A tryptophan set in a β-strand, with helices and acidic loop residues nearby, marks the binding site on the target, a Wadjet anti-phage system JetD domain-containing protein from Micrococcaceae. All structures and binding changes described here are computed, not measured.

Target sequence: MSCGSEGRLIGKGGKTPASFPWIRDAPVLVYWGDMDCDGYEILDGYRADFGRDIESILMGPEAYEAYEVFGTELDQTGRVLQPGKPRPVETLRAEERMVYLRLLDPQHTGHRRVEQERIPLARALEKVELVRRRLDRCEIFGP

Starting minibinder, the initial baseline: MKKPKIVLPLPFNGSDGSKQVALILINDDEVEIEPPTEKDAREFKKNPKARKQARELAKGLLQ

Computed backbone of the complex, before any changes:
Amino acid sequence: MSCGSEGRLIGKGGKTPASFPWIRDAPVLVYWGDMDCDGYEILDGYRADFGRDIESILMGPEAYEAYEVFGTELDQTGRVLQPGKPRPVETLRAEERMVYLRLLDPQHTGHRRVEQERIPLARALEKVELVRRRLDRCEIFGP
Amino acid sequence: MKKPKIVLPLPFNGSDGSKQVALILINDDEVEIEPPTEKDAREFKKNPKARKQARELAKGLLQ
Repeated sequence: MSCGSEGRLIGKGGKTPASFPWIRDAPVLVYWGDMDCDGYEILDGYRADFGRDIESILMGPEAYEAYEVFGTELDQTGRVLQPGKPRPVETLRAEERMVYLRLLDPQHTGHRRVEQERIPLARALEKVELVRRRLDRCEIFGP
Repeated sequence: MKKPKIVLPLPFNGSDGSKQVALILINDDEVEIEPPTEKDAREFKKNPKARKQARELAKGLLQ
């Protein structure tokens, strides 16, 4: 499979997640990435590549407000995280886009990266369980 | 595992700074952790923090 656009999480030596049959066929895909510009652009890329709904967890405004205090100002090389240039993240949901645009705003005063590992795992488990319950209801009641 | 109902990519950093992923595969009664490529698997094996996070998530989902 040739690479098209950006937004991939995996290394160059392997297939992208979109080429695995269970990613294509599973009823629900859940994404939990960093709240930084790259994390939202990767989510957008996955939605475009998979051509499917993907449920993000802990990447909306509520999570950003709750966990921004655990964020970082510096990248791994010690440079100040920059807003970057906006990308056409057309598949982002309104709540995801709200955070993405805040992180791109040069006047934004909060941290521009909240690594998902900084968020208590119990919160992610709660969100995945909610997705699980919703999926069970959908299978019983149809589309 | 059989066909999963939920797939959750769990990103982590590789030893060379690359972005890698382990897939958490979930159905009604099973959760499995599967790095999708050989590089993902090698880097996952070398990353105890990523393995711990994935195992804890999987354990919580099996409740």

## L10I/L23A

Binder L10, in the first strand, grazes target W32 and Q116, while L23, in the second, packs against target I23. In terms of predicted binding, L10I/L23A is neither a gain nor a loss. The isoleucine remains peripheral and A23 meets target W22. Binder V7 and P36 take up contact with I23, perhaps compensating for the smaller side chain.

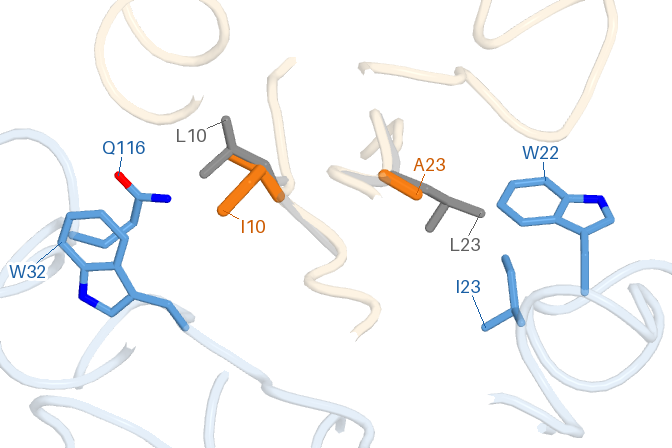
L10I/L23A near target W22, I23, W32 and Q116, with old side chains gray, new ones orange and target residues blue. Here and below, any dashes link polar atoms that lie close in one sampled model; the discussion ignores those that don't recur across predictions.

## K3R/L25W

Binder loop residue K3 rests against target D25, and strand residue L25 against target W22. One would expect the K3R/L25W variant to bind more weakly than the baseline. No reliable pose emerges. Arginine preserves the charge, so tryptophan's bulk is the likelier cause, though neither substitution is tested alone.

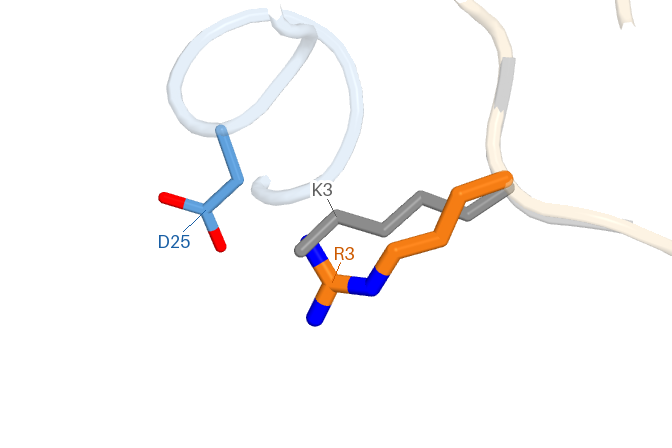
K3R beside target D25.

## L10F

L10F places an aromatic ring where leucine only brushes target W32 and Q116. All told, this variant is predicted to bind more weakly. Its placement is uncertain, suggesting that the ring fits poorly here.

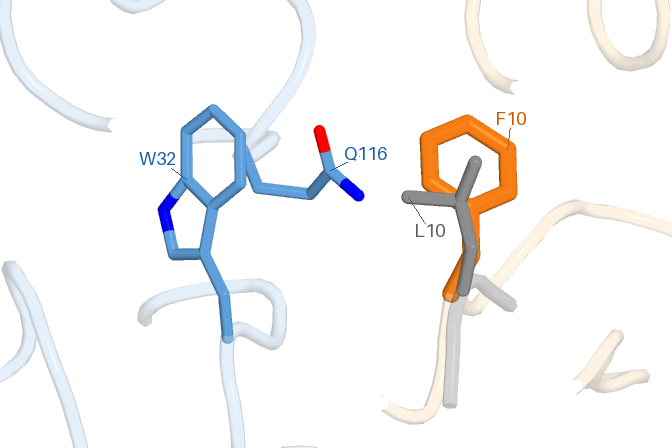
L10F beside target W32 and Q116.

## L61V

Binder L61, in the second helix, packs against target L125 and V128 and hydrogen-bonds to R132 through its backbone. L61V appears detrimental to predicted binding. The complex cannot be modelled confidently. Valine is shorter and less suited to helices, and may not reach this hydrophobic patch.

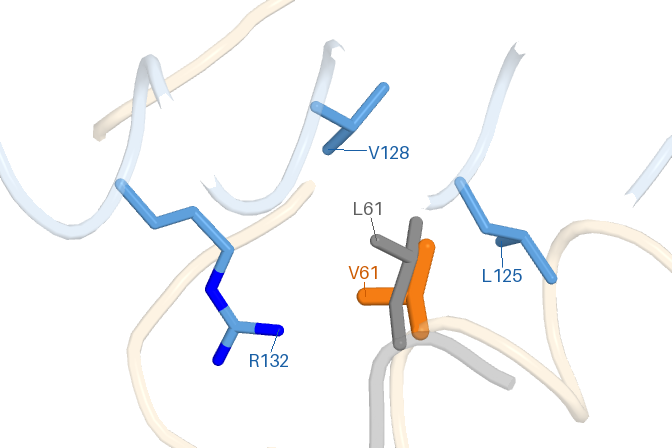
L61V near target L125, V128 and R132.

## I26F

Binder I26, in the second strand, lightly touches target V128 and R132. With I26F introduced, computed affinity holds steady. The ring packs against both residues, but binder E34 loses contact with target W22, possibly offsetting the gain. The starting design remains the baseline.

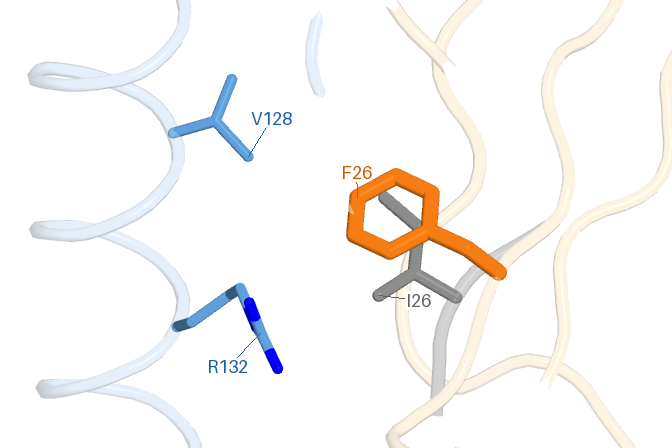
I26F beside target V128 and R132.

## V21F/G60L

Binder V21, in the second strand, has no stable target contact, and helical G60 grazes target L125. For modelled binding, V21F/G60L is neither an advance nor a setback. F21 skims target Y46, L60 packs against L121 and L125, and binder K19 gains a salt bridge to target D34. These additions bring no evident benefit and are not kept.

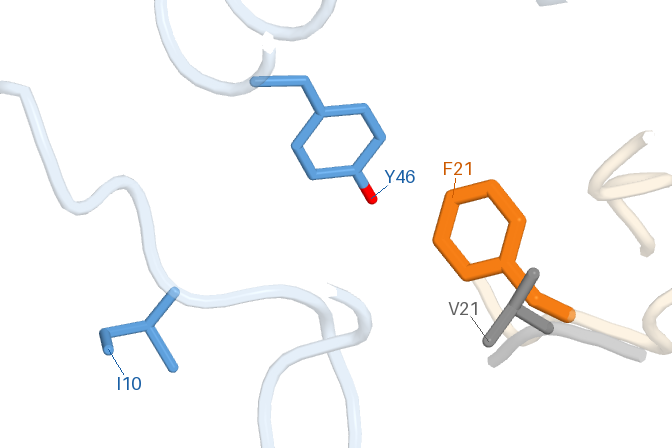
V21F near target I10 and Y46.

## P35L/K49R

Binder loop residue P35 makes no lasting contact, while helical K49 forms a salt bridge with target E117. One would expect P35L/K49R to bind more tightly, and it becomes the baseline. In a shifted pose, L35 packs against target G7 and R8 and forms backbone hydrogen bonds with R8 and I10. R49 keeps the salt bridge but approaches the like charge of target R118. Leucine supplies a backbone NH that proline lacks, a plausible source of the gain, although the substitutions are not separated.

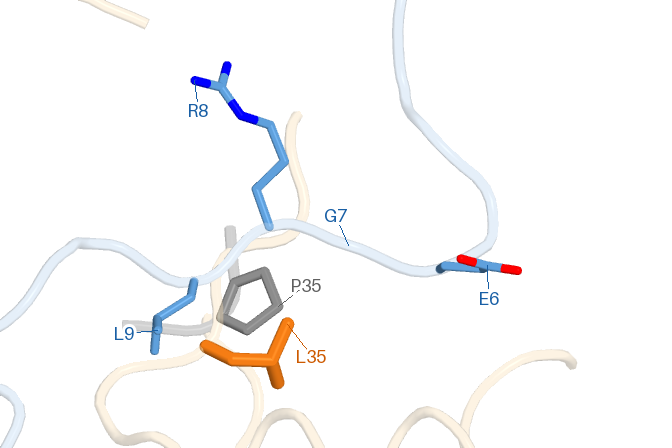
P35L along target E6, G7, R8 and L9.

## K19F/E56K

Binder K19, in the second strand, forms salt bridges with target D34 and D36 and packs against I42, near the positive R113. Helical E56 just reaches target L121. Overall, K19F/E56K is predicted to bind far more weakly. No dependable pose results. Losing the salt bridges probably matters, though the charge reversal at 56 may contribute.

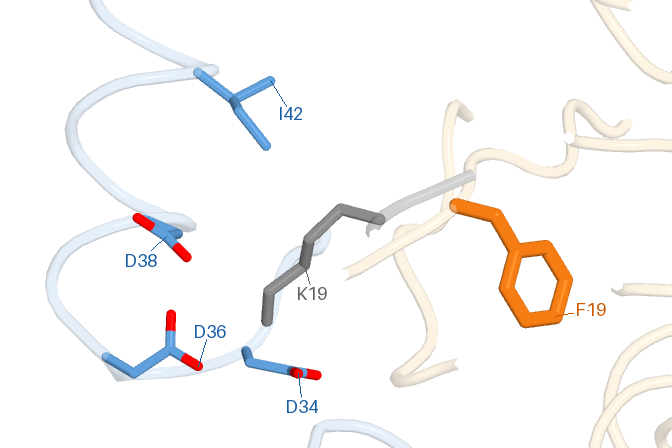
K19F near target D34, D36, D38 and I42.

## P11E

Binder P11, in the first strand, lies against target Y31, W32 and G33, its backbone hydrogen-bonded to Q116. P11E appears highly beneficial to predicted binding and joins the baseline. E11 keeps the Q116 bond, pairs its backbone with that of W32, and hydrogen-bonds to Y31 and the D34 backbone. Better strand pairing and these polar contacts seem to outweigh repulsion from target D34 and D36.

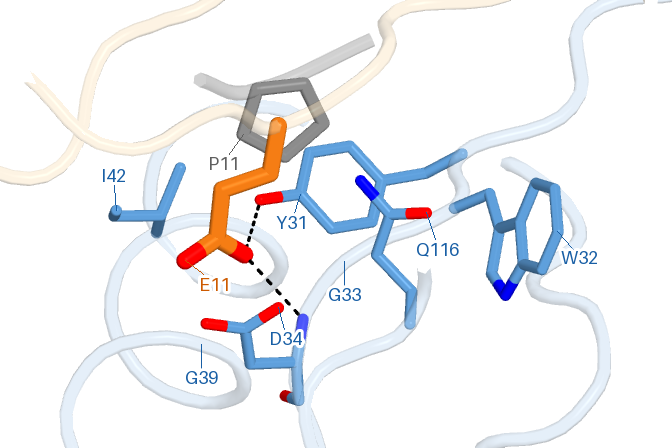
P11E among target Y31, W32, G33, D34, G39, I42 and Q116.

## E34R/L35Y

Binder E34, in the third strand, forms a salt bridge with target R8, packs against I10 and hydrogen-bonds to W22. Adjacent L35 holds the target's G7–I10 segment. With E34R/L35Y introduced, predicted affinity falls sharply. R34 touches only W22, and Y35 makes no stable contact. Charge reversal near R8, the larger ring, or both may release this segment.

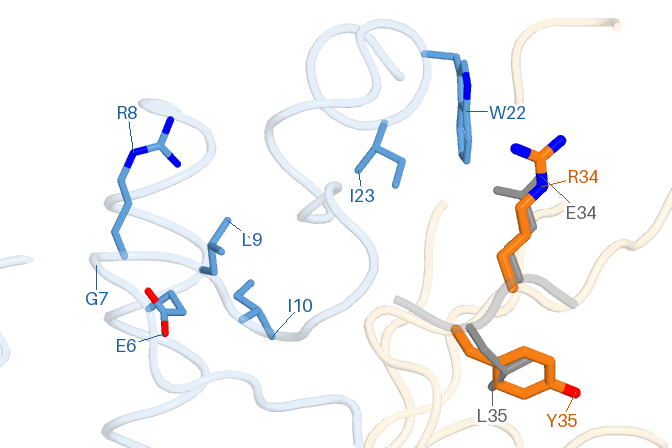
E34R/L35Y near target E6–I10, W22 and I23.

## L35A

L35A trims the side chain that packs against target G7 and R8. In terms of computed binding, it is a large step backward. Backbone bonds to R8 and I10 survive, but the packing disappears and the pose shifts. Backbone pairing alone therefore seems insufficient here.

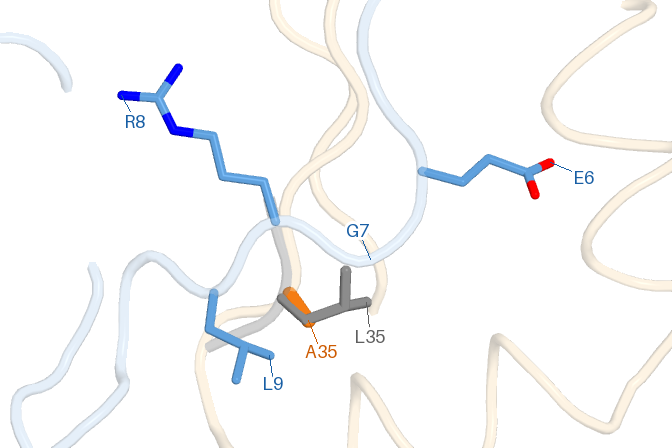
L35A along target E6, G7, R8 and L9.

## P4G

Binder P4, in the loop before the first strand, packs against target W22. One would expect P4G to bind much more weakly. The binder adopts a different pose, with G4 grazing target Y31, W32, G33 and Y46. Proline's ring and rigidity may help set the strand's position.

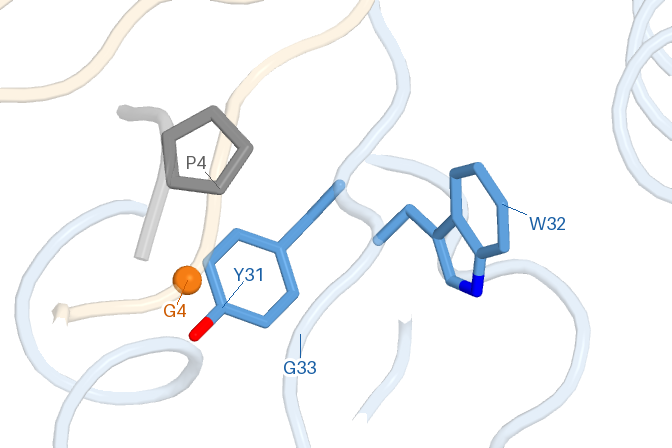
P4G near target Y31, W32 and G33, with the old binder overlaid on the new pose.

## K19D/R51E

Binder K19 pairs with target D34 and D36 and rests against D38 and I42, while helical R51 contacts target E6. All told, K19D/R51E is predicted to bind far more weakly. The pose moves, and neither new residue holds a contact. Both put negative charge where acidic target residues lay, so either could be responsible.

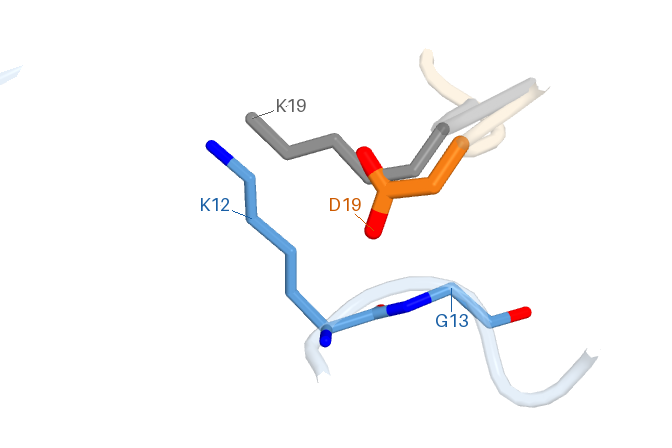
K19D near target K12 and G13, with the old binder overlaid on the new pose.

## G60A

G60A adds a methyl group where the binder's second helix skims target L125. It appears strongly detrimental to modelled binding. A60 still only grazes L125, while binder P9 and A41 lose contact with target L29 and L9, respectively. The local contacts do not explain the drop, especially as the larger leucine is tolerated in the earlier V21F/G60L variant.

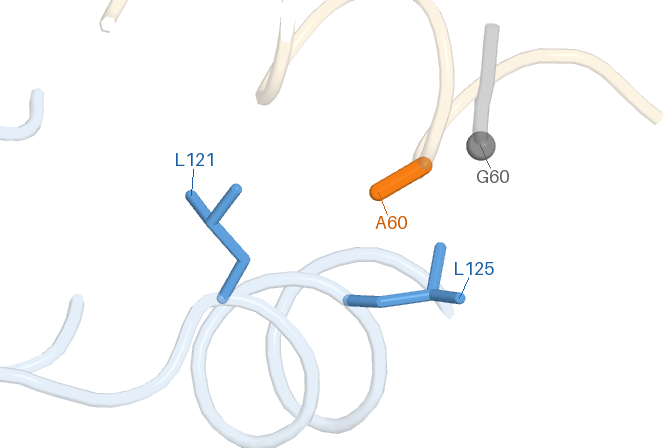
G60A beside target L121 and L125.

## L25F/A41T

Binder L25 now only brushes target W22, and A41, in the first helix, packs against target L9. With L25F/A41T introduced, computed affinity falls steeply. The pose shifts, F25 meets target F20, and T41 has no steady partner. The ring may draw the binder toward F20, or threonine may fit poorly against L9.

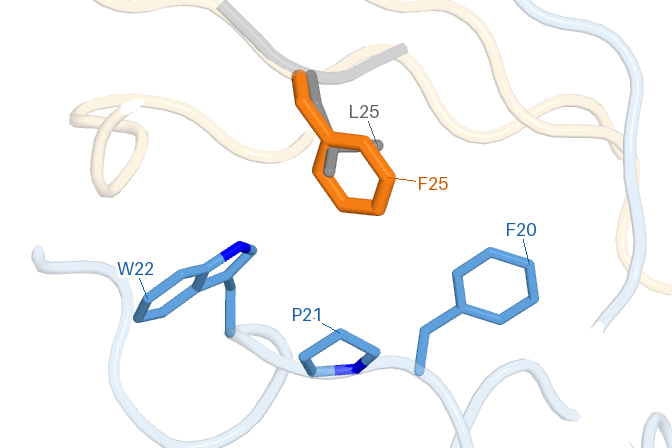
L25F near target F20, P21 and W22.

## P9M/Q53N

Binder P9, in the first strand, packs against target L29, Y31 and Y46 and bonds to the W32 backbone. Helical Q53 hydrogen-bonds to target Q116 and contacts E117. In terms of predicted binding, P9M/Q53N is an improvement, and it is retained. M9 adds backbone pairing with target V30 and packs among Y31, Y46, F50 and I54, while N53 settles against L121. Methionine's backbone NH and long nonpolar side chain probably help, although its effect is not isolated.

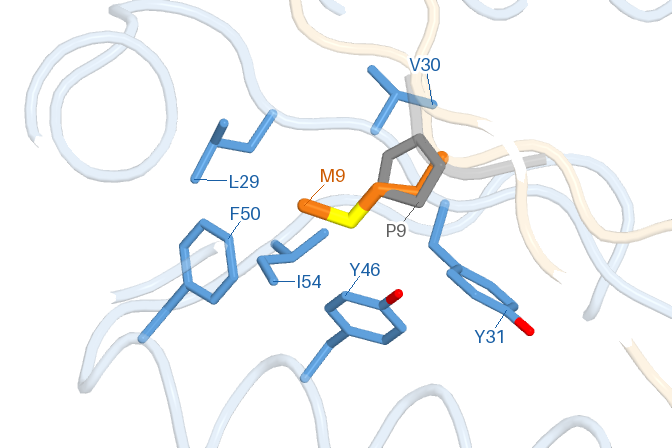
P9M among target L29, V30, Y31, Y46, F50 and I54.

## Final design and site preferences

The best design carries P9M/P11E/P35L/K49R/Q53N and is predicted, with a confidently modelled interface, to bind far better than the starting binder.

Final sequence: MKKPKIVLMLEFNGSDGSKQVALILINDDEVEIELPTEKDAREFKKNPRARKNARELAKGLLQ

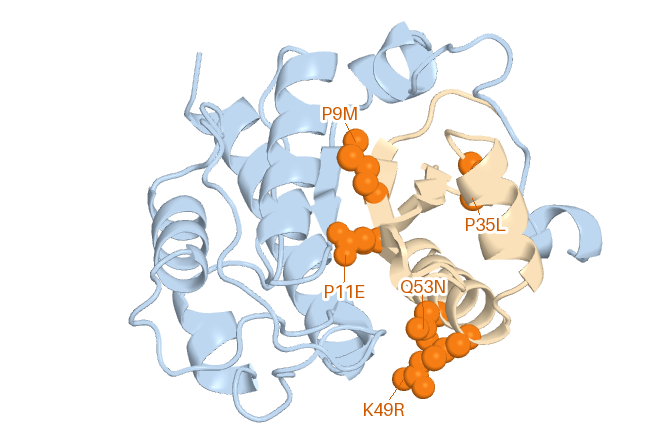
The final complex, with the target pale blue, the binder pale orange and substituted side chains as orange spheres.

The predictions favor backbone pairing with two target segments, V28–W32 and R8–I10. Each improved variant replaces a proline along these segments, although only P11E does so alone. The preferred binder has a long hydrophobic residue at 9 reaching target Y46, F50 and I54, glutamate at 11 bonding to Y31, and leucine at 35 against G7 and R8. It keeps proline at 4 against target W22 and leucine at 61 against L125 and V128. Paired substitutions also suggest keeping positive charge at 19, facing target D34 and D36, and negative charge at 34, facing R8.

The predictions disfavor shortening binder L35 or L61, glycine at 4, phenylalanine at 10 and, for unclear reasons, alanine at 60. Aromatic residues at 25 are suspect but appear only alongside other substitutions.